Biochemist: The target is alkylhydroperoxidase from Actinomycetes: MSRLNIAEAAPASYQALIRSQRAVHDSPLDNALCELVKIRVSQLNGCLFCIDMHTTQARRDGESEQRLHHLAAWHESPLYDERERAALAYAEAVTRCENVGDAQWADLRARFPAEEELGHLVLQVALINALNRLAVPLRTEPLLGSPMA

The starting nanobody, numbered sequentially along its chain, is: EVQLLESGGGLVQPGGSLRLSCAASGFTFRGSAMSWVRQAPGKGPEWVSGILGDEGDTYYARSVEGRFTISRDNSKNTLYLQMNSLRAEDTAVYYCAKILNLAQVGSMDAIFARGQGTLVTVSS

The two are predicted to dock like this:
Amino acid sequence: MSRLNIAEAAPASYQALIRSQRAVHDSPLDNALCELVKIRVSQLNGCLFCIDMHTTQARRDGESEQRLHHLAAWHESPLYDERERAALAYAEAVTRCENVGDAQWADLRARFPAEEELGHLVLQVALINALNRLAVPLRTEPLLGSPMA
Amino acid sequence: EVQLLESGGGLVQPGGSLRLSCAASGFTFRGSAMSWVRQAPGKGPEWVSGILGDEGDTYYARSVEGRFTISRDNSKNTLYLQMNSLRAEDTAVYYCAKILNLAQVGSMDAIFARGQGTLVTVSS
């Protein structure tokens, strides 16, 4: 019941966005961390399609149910390491359009000293927000089951 | 209704080549990202290769990179997989798959639809 098939309506711009997301996937930035970031941002933006897809992918990749269940309240959970916590805090601030202050940035940089990893994290947060902002208003429905079971 | 029909599988010796085809209908083919996935006997499914829509950027699993080539012909609504230097571990049923919009190529959970598959057997 999508309002618009974006891949048909604007193929070049759409494919450029998908290509960028694949570049993050192929980067040195840890994909398990990226899945947590994508899920958390999707929770904040209310994107059911993205929540369903990324939680299913994270479980297939070995992510624990408990870490997935705790993610909405990650601040209070001991299940995330300091790199994950810094990434989630950054993702939330950007998604909520809050100021990312110098102290927060310095902490993030300390946790991600390799600039390629940091750059891809910054891009991942921007990209998942863009994808949520396509899926939600276009009413993209979740797949609720893989044909490759 | 999305329909995907694979063909071109068969029995081949190690080091040989095969070309798989997938006839697609029921959707706008050129706008969709597509993938090949495979399932070896007794194993879970494995993503093999993917291709973006109009621009045709291609991606490969590490296990097949340099040996397999994915391509598409948008005028014929057909996806291809050229498989060279085949090995016994490439033995599997190969599926043509349409990827969900907004999903990343390479994710097994992003598969919207797949065909019935074509069997490739690599045996000495």
């Amino acid at each position: 019941m999508s309002r618009l098939n974006i891949a048909e309506a604007a193929p070049a711009s759409y494919q450029a966005l998908i290509r960028s997301q694949r570049a993050v996937h192929d980067s040195p930035l840890d994909n398990a961390l990226c899945e947590l970031v994508k899920i958390r941002v999707s929770q904040l933006n209310g994107c059911l399609f993205c929540i369903d897809m990324h939680t299913t992918q994270a479980r297939r990749d070995g992510e624990s149910e408990q870490r997935l269940h705790h993610l909405a309240a990650w601040h209070e959970s001991p299940l995330y390491d300091e790199r994950e916590r810094a990434a989630l805090a950054y993702a939330e601030a950007v998604t909520r359009c809050e100021n990312v202050g110098d102290a927060q940035w310095a902490d993030l940089r300390a946790r991600f000293p390799a600039e390629e990893e940091l750059g891809h994290l910054v891009l991942q947060v921007a990209l998942i927000n863009a994808l949520n902002r396509l899926a939600v208003p276009l009413r993209t429905e979740p797949l609720l089951g893989s044909p490759m079971a | 209704e999305v329909q995907l029909l694979e063909s071109g599988g068969g029995l081949v010796q190690p080091g040989g080549s095969l070309r798989l085809s997938c006839a697609a209908s029921g959707f706008t083919f050129r706008g969709s990202a597509m993938s090949w996935v495979r399932q070896a006997p007794g194993k879970g499914p494995e993503w093999v290769s993917g291709i973006l829509g109009d621009e045709g950027d291609t991606y490969y699993a590490r296990s097949v990179e340099g040996r397999f080539t994915i391509s598409r012909d948008n005028s014929k609504n057909t996806l291809y997989l050229q498989m060279n230097s085949l090995r016994a571990e490439d033995t599997a049923v190969y599926y043509c798959a349409k990827i969900l919009n907004l999903a990343q190529v390479g994710s097994m959970d992003a598969i919207f639809a797949r065909g019935q598959g074509t069997l490739v057997t690599v045996s000495s």

All structures and binding outcomes here are computed predictions, and none comes from an experiment.

What happens in the first trial, with G31Y in the binder's CDR1 and L102W in CDR3?

Structural biologist: The pair is predicted to destabilize the complex, so the starting design remains the reference. Binder L102 nestles among target Y14, F49, L134, A135 and T140, while G31 only grazes the target. The variant has no reliable placement. Tryptophan may be too large for that mostly hydrophobic pocket, but either replacement could be responsible.

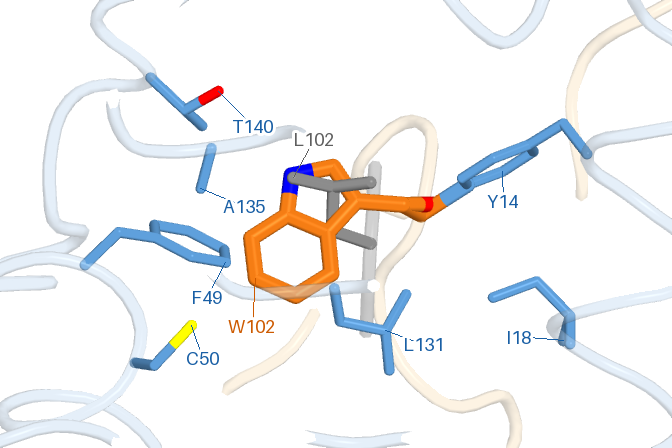
L102W near target Y14, F49 and A135, with the old side chain gray, the new one orange and target residues blue. Each close-up shows one of several predicted models, with close polar atoms joined by dashes; the text counts only contacts that most of the models share.

Biochemist: What about G31V alone?

Structural biologist: This is expected to be a much stronger binder, and it becomes the reference. Where glycine skims target A7 and Q15, valine rests against A7 and E8 and makes a backbone hydrogen bond to Q15. A small branched side chain probably fills spare room and steadies the loop.

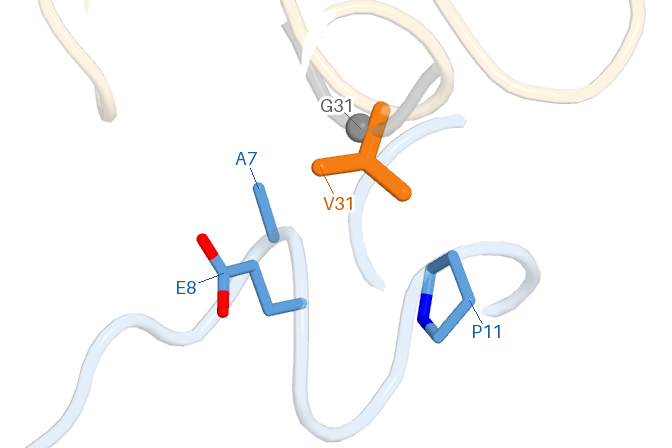
G31V beside target A7, E8 and P11.

Biochemist: How do D54H in CDR2 and A113H in CDR3 fare?

Structural biologist: They are computed to be highly unfavorable. H54 gains contact with target P11 and A12, but H113 gives up alanine's faint touch on target P147. Binder V31 also loses its hold on target A7 and Q15, and binder L52 leaves target R19, suggesting that the loops shift.

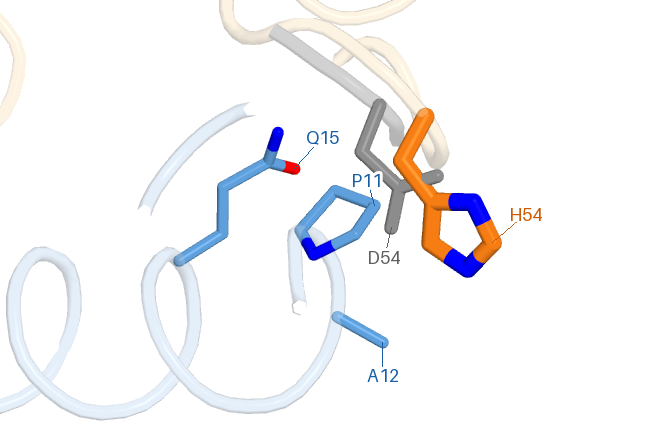
D54H with target P11, A12 and Q15.

Biochemist: And Y59W in CDR2 with F112Y in CDR3?

Structural biologist: The predicted stability is essentially unchanged, and the reference stays. Either ring at binder position 59 lies against target R22, and either at 112 merely brushes target L143 and P147. These aromatic exchanges seem to preserve what is there without adding anything.

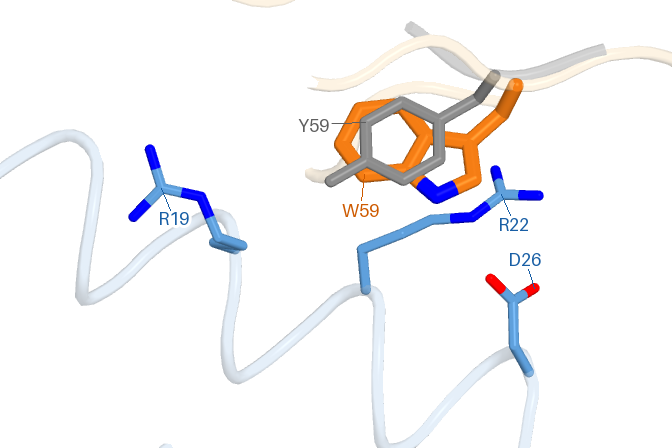
Y59W alongside target R19, R22 and D26.

Biochemist: What comes of L102G and A103Q, neighbors in CDR3?

Structural biologist: They are predicted to destabilize the complex severely. Glycine removes the leucine side chain from its hydrophobic pocket, while glutamine puts a longer, polar group where alanine meets target M53. No dependable bound arrangement emerges, so both an emptied pocket and crowding remain possible causes.

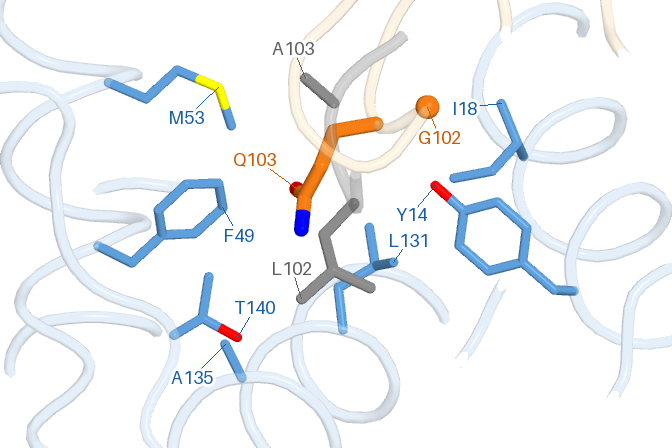
L102G and A103Q laid onto the earlier design's pose, among target Y14, F49, M53 and L131.

Biochemist: What does D54Y do by itself?

Structural biologist: It is expected to give a far weaker binder. Tyrosine reaches target P11 and Q15, where aspartate hardly engages, and binder N101 gains contacts too. However, binder L52, A103 and Q104 lose target R19, M53 and H25, respectively. The local gain apparently costs a better fit elsewhere.

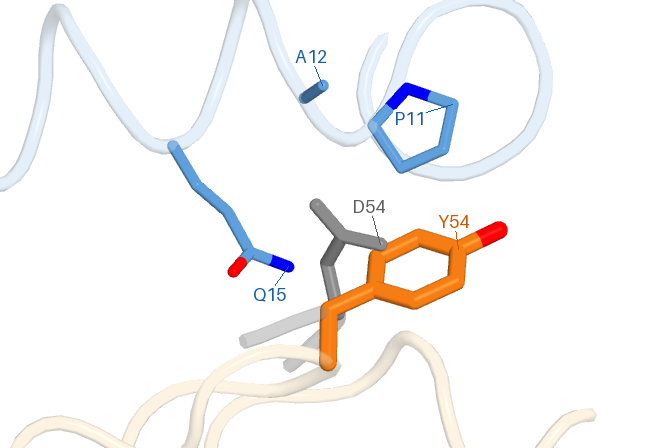
D54Y next to target P11, A12 and Q15.

Biochemist: Suppose the replacements are D54T and A103D?

Structural biologist: That combination is computed to be very unfavorable, and its position on the target is uncertain. Burying a charged aspartate where alanine touches the nonpolar target M53 could be costly, though the threonine's share is unknown.

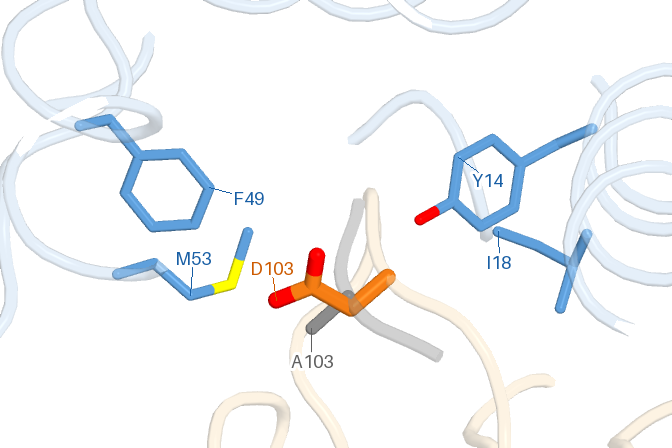
A103D near target I18, F49 and M53.

Biochemist: How about A113G, at the end of CDR3?

Structural biologist: It is predicted to destabilize the complex greatly, leaving no trustworthy pose. Alanine's slight contact with target P147 doesn't explain so large an effect. Glycine's flexibility may loosen the base of the loop.

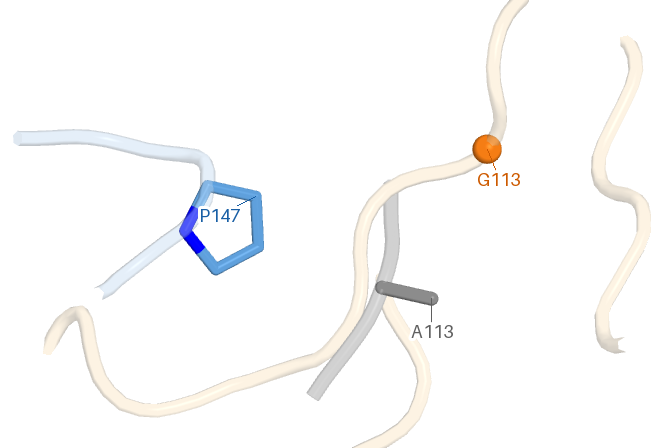
A113G laid onto the earlier design's pose, beside target P147.

Biochemist: What of Y59F with the CDR3 replacement S107R?

Structural biologist: The variant is expected to be a much weaker binder. In the reference, binder S107 hydrogen-bonds to target Q57, and binder Y59 leans on target R22. Phenylalanine keeps the ring, whereas arginine may be too long for serine's place. Without a credible model of the bound variant, that is only a guess.

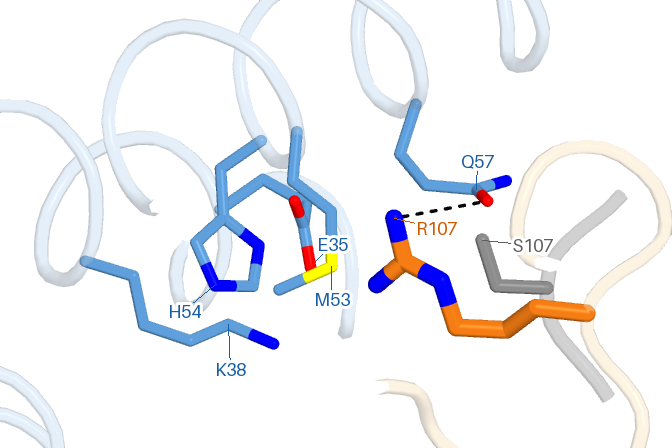
S107R among target K38, M53, H54 and Q57.

Biochemist: How does the trial with Q104L and M108I, both in CDR3, turn out?

Structural biologist: The pair is predicted to stabilize the complex and joins V31 in the reference. Binder Q104 contacts target H25, whereas leucine spans Q21, R22 and H25, plausibly covering the nonpolar parts of those polar side chains. Binder I108 retains methionine's contacts with target R60 and M148 and adds a backbone hydrogen bond to S146. Framework R114 loses some contact with target P147. Neither replacement can be credited separately.

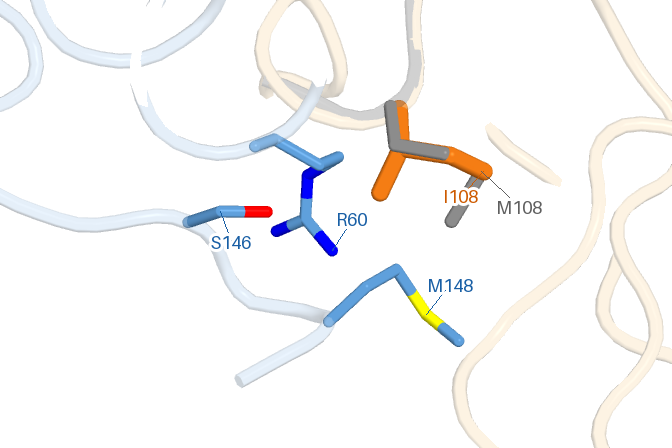
M108I with target R60, S146 and M148.

Biochemist: On that reference, what do D54H and A103Q do?

Structural biologist: They are computed to be strongly unfavorable. Binder position 54 trades target Q15 for P11 and A12, and Q103 extends beyond target M53 to I18 and L131. Other contacts form too, but in CDR1, T28 loses target E8, hydrogen bond included, and V31 loses target A7. The larger side chains may lever that loop away.

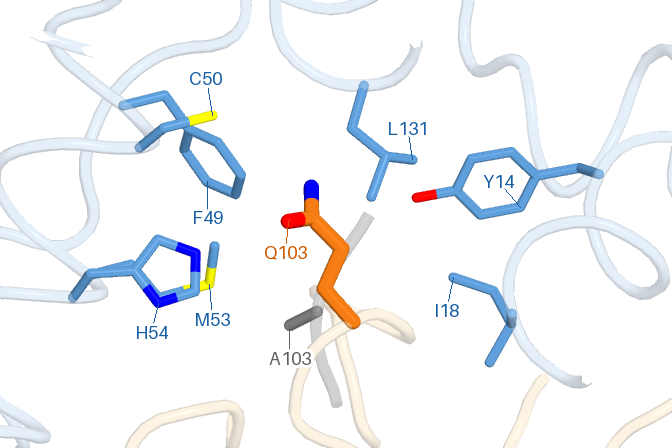
A103Q surrounded by target I18, F49, M53 and L131.

Biochemist: And L100Y with A103W in CDR3?

Structural biologist: A far weaker binder is expected. Y100 keeps leucine's contact with target F49, adds L143 and hydrogen-bonds to the backbone of E141. W103 reaches well past target M53, to residues including Q21, H54 and L131. Yet binder V31 parts from target A7, and binder L104 from target Q21. Extra bulk seems to disturb how the rest of the binder sits.

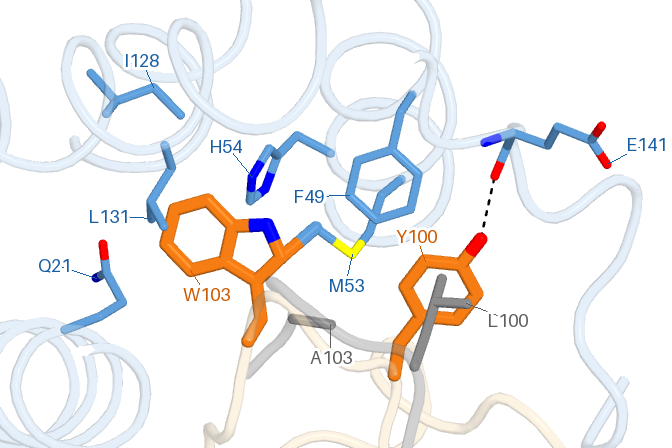
A103W and L100Y near target Q21, F49, M53, L131 and E141.

Biochemist: What happens when D54Y comes with L100A?

Structural biologist: Together they are computed to be favorable, and both enter the reference. Y54 adds target P11 to the Q15 contact that aspartate makes here. A100 still meets target F49 and also touches L143. Binder D109 and R114 gain contact with target Q57 and P147, respectively, although binder L102 loses target F49.

Since D54Y alone fares badly earlier, context evidently matters. Alanine might let the binder settle in a way that accommodates tyrosine, but L104 and I108 are also present now, so the cause isn't isolated.

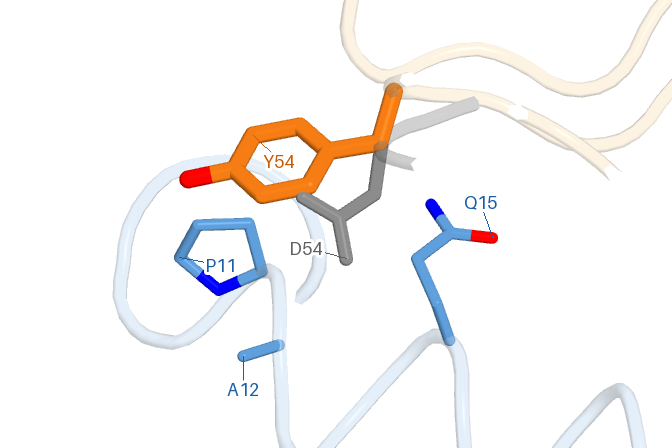
D54Y beside target P11, A12 and Q15.

Biochemist: What is the effect of A110I in CDR3?

Structural biologist: It is predicted to destabilize the complex sharply. Alanine sits just within reach of target M53 and L143, while isoleucine presses against M53. Binder D109 loses target Q57, but binder L102 and I111 gain contacts. These changes don't readily explain the outcome; the space may be too tight for a branched side chain.

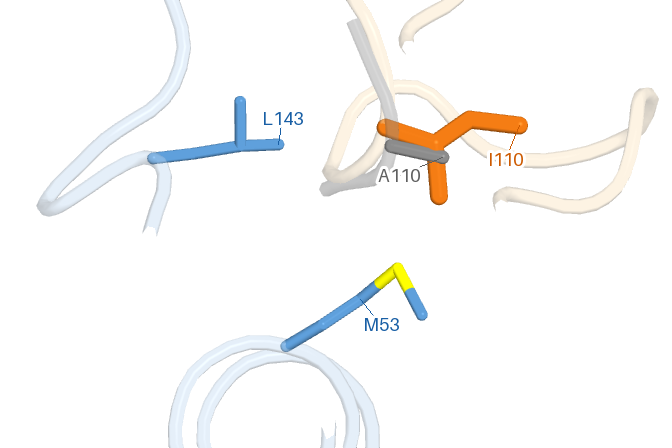
A110I with target M53 and L143.

Biochemist: And L52M in CDR2 with I111M in CDR3?

Structural biologist: This is expected to be a much weaker binder. Binder position 52 moves from target R19 to Q15, and M111 adds target M148 to isoleucine's P147 contact. Meanwhile binder T28 loses target E8, and binder V31 loses target A7. The longer side chains may displace CDR1, though their effects can't be separated.

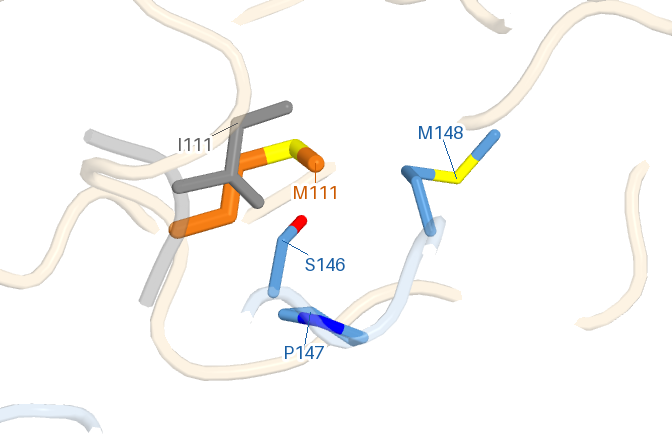
I111M alongside target S146, P147 and M148.

Biochemist: Which design comes out best overall?

Structural biologist: The one carrying G31V, D54Y, L100A, Q104L and M108I. It is expected to be a far stronger binder than the start, and its interface is modelled with confidence. Its sequence is: EVQLLESGGGLVQPGGSLRLSCAASGFTFRVSAMSWVRQAPGKGPEWVSGILGYEGDTYYARSVEGRFTISRDNSKNTLYLQMNSLRAEDTAVYYCAKIANLALVGSIDAIFARGQGTLVTVSS

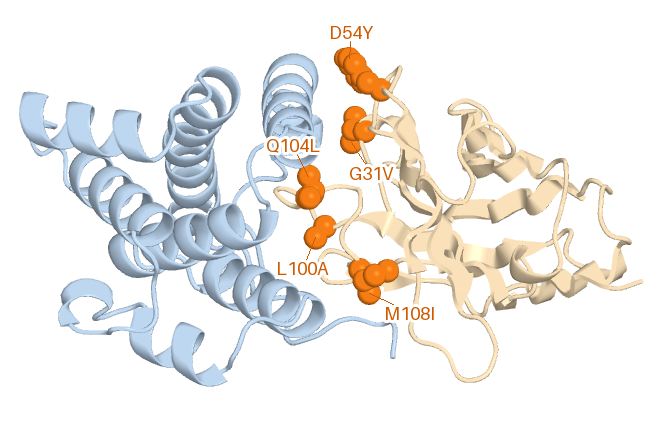
The whole final complex, with the target pale blue, the binder pale orange and side chains that differ from the start as orange spheres.

Biochemist: So what does this target want from a binder?

Structural biologist: The predictions favor a CDR3 with moderately sized hydrophobic side chains: L102 among target Y14, L131, L134 and A135, L104 along target Q21, R22 and H25, and I108 against target R60 and M148. Beside them, binder S107 hydrogen-bonds to target Q57, binder D109 forms a salt bridge with target R60, and framework V37, P45 and Y95 cradle target M148.

In CDR1, they favor a compact valine at 31, with T28 hydrogen-bonding to target E8. In CDR2, L52 and the acidic D57 hold target R19, and an aromatic residue at 59 covers target R22. Tyrosine at 54 is favored only in the design that also has A100, L104 and I108.

The predictions argue for keeping alanine at binder positions 103, 110 and 113, and against variants that drastically resize L102 or lengthen S107. Above all, they disfavor bulk that wins local contacts while pulling CDR1 or L52 from its place on the target.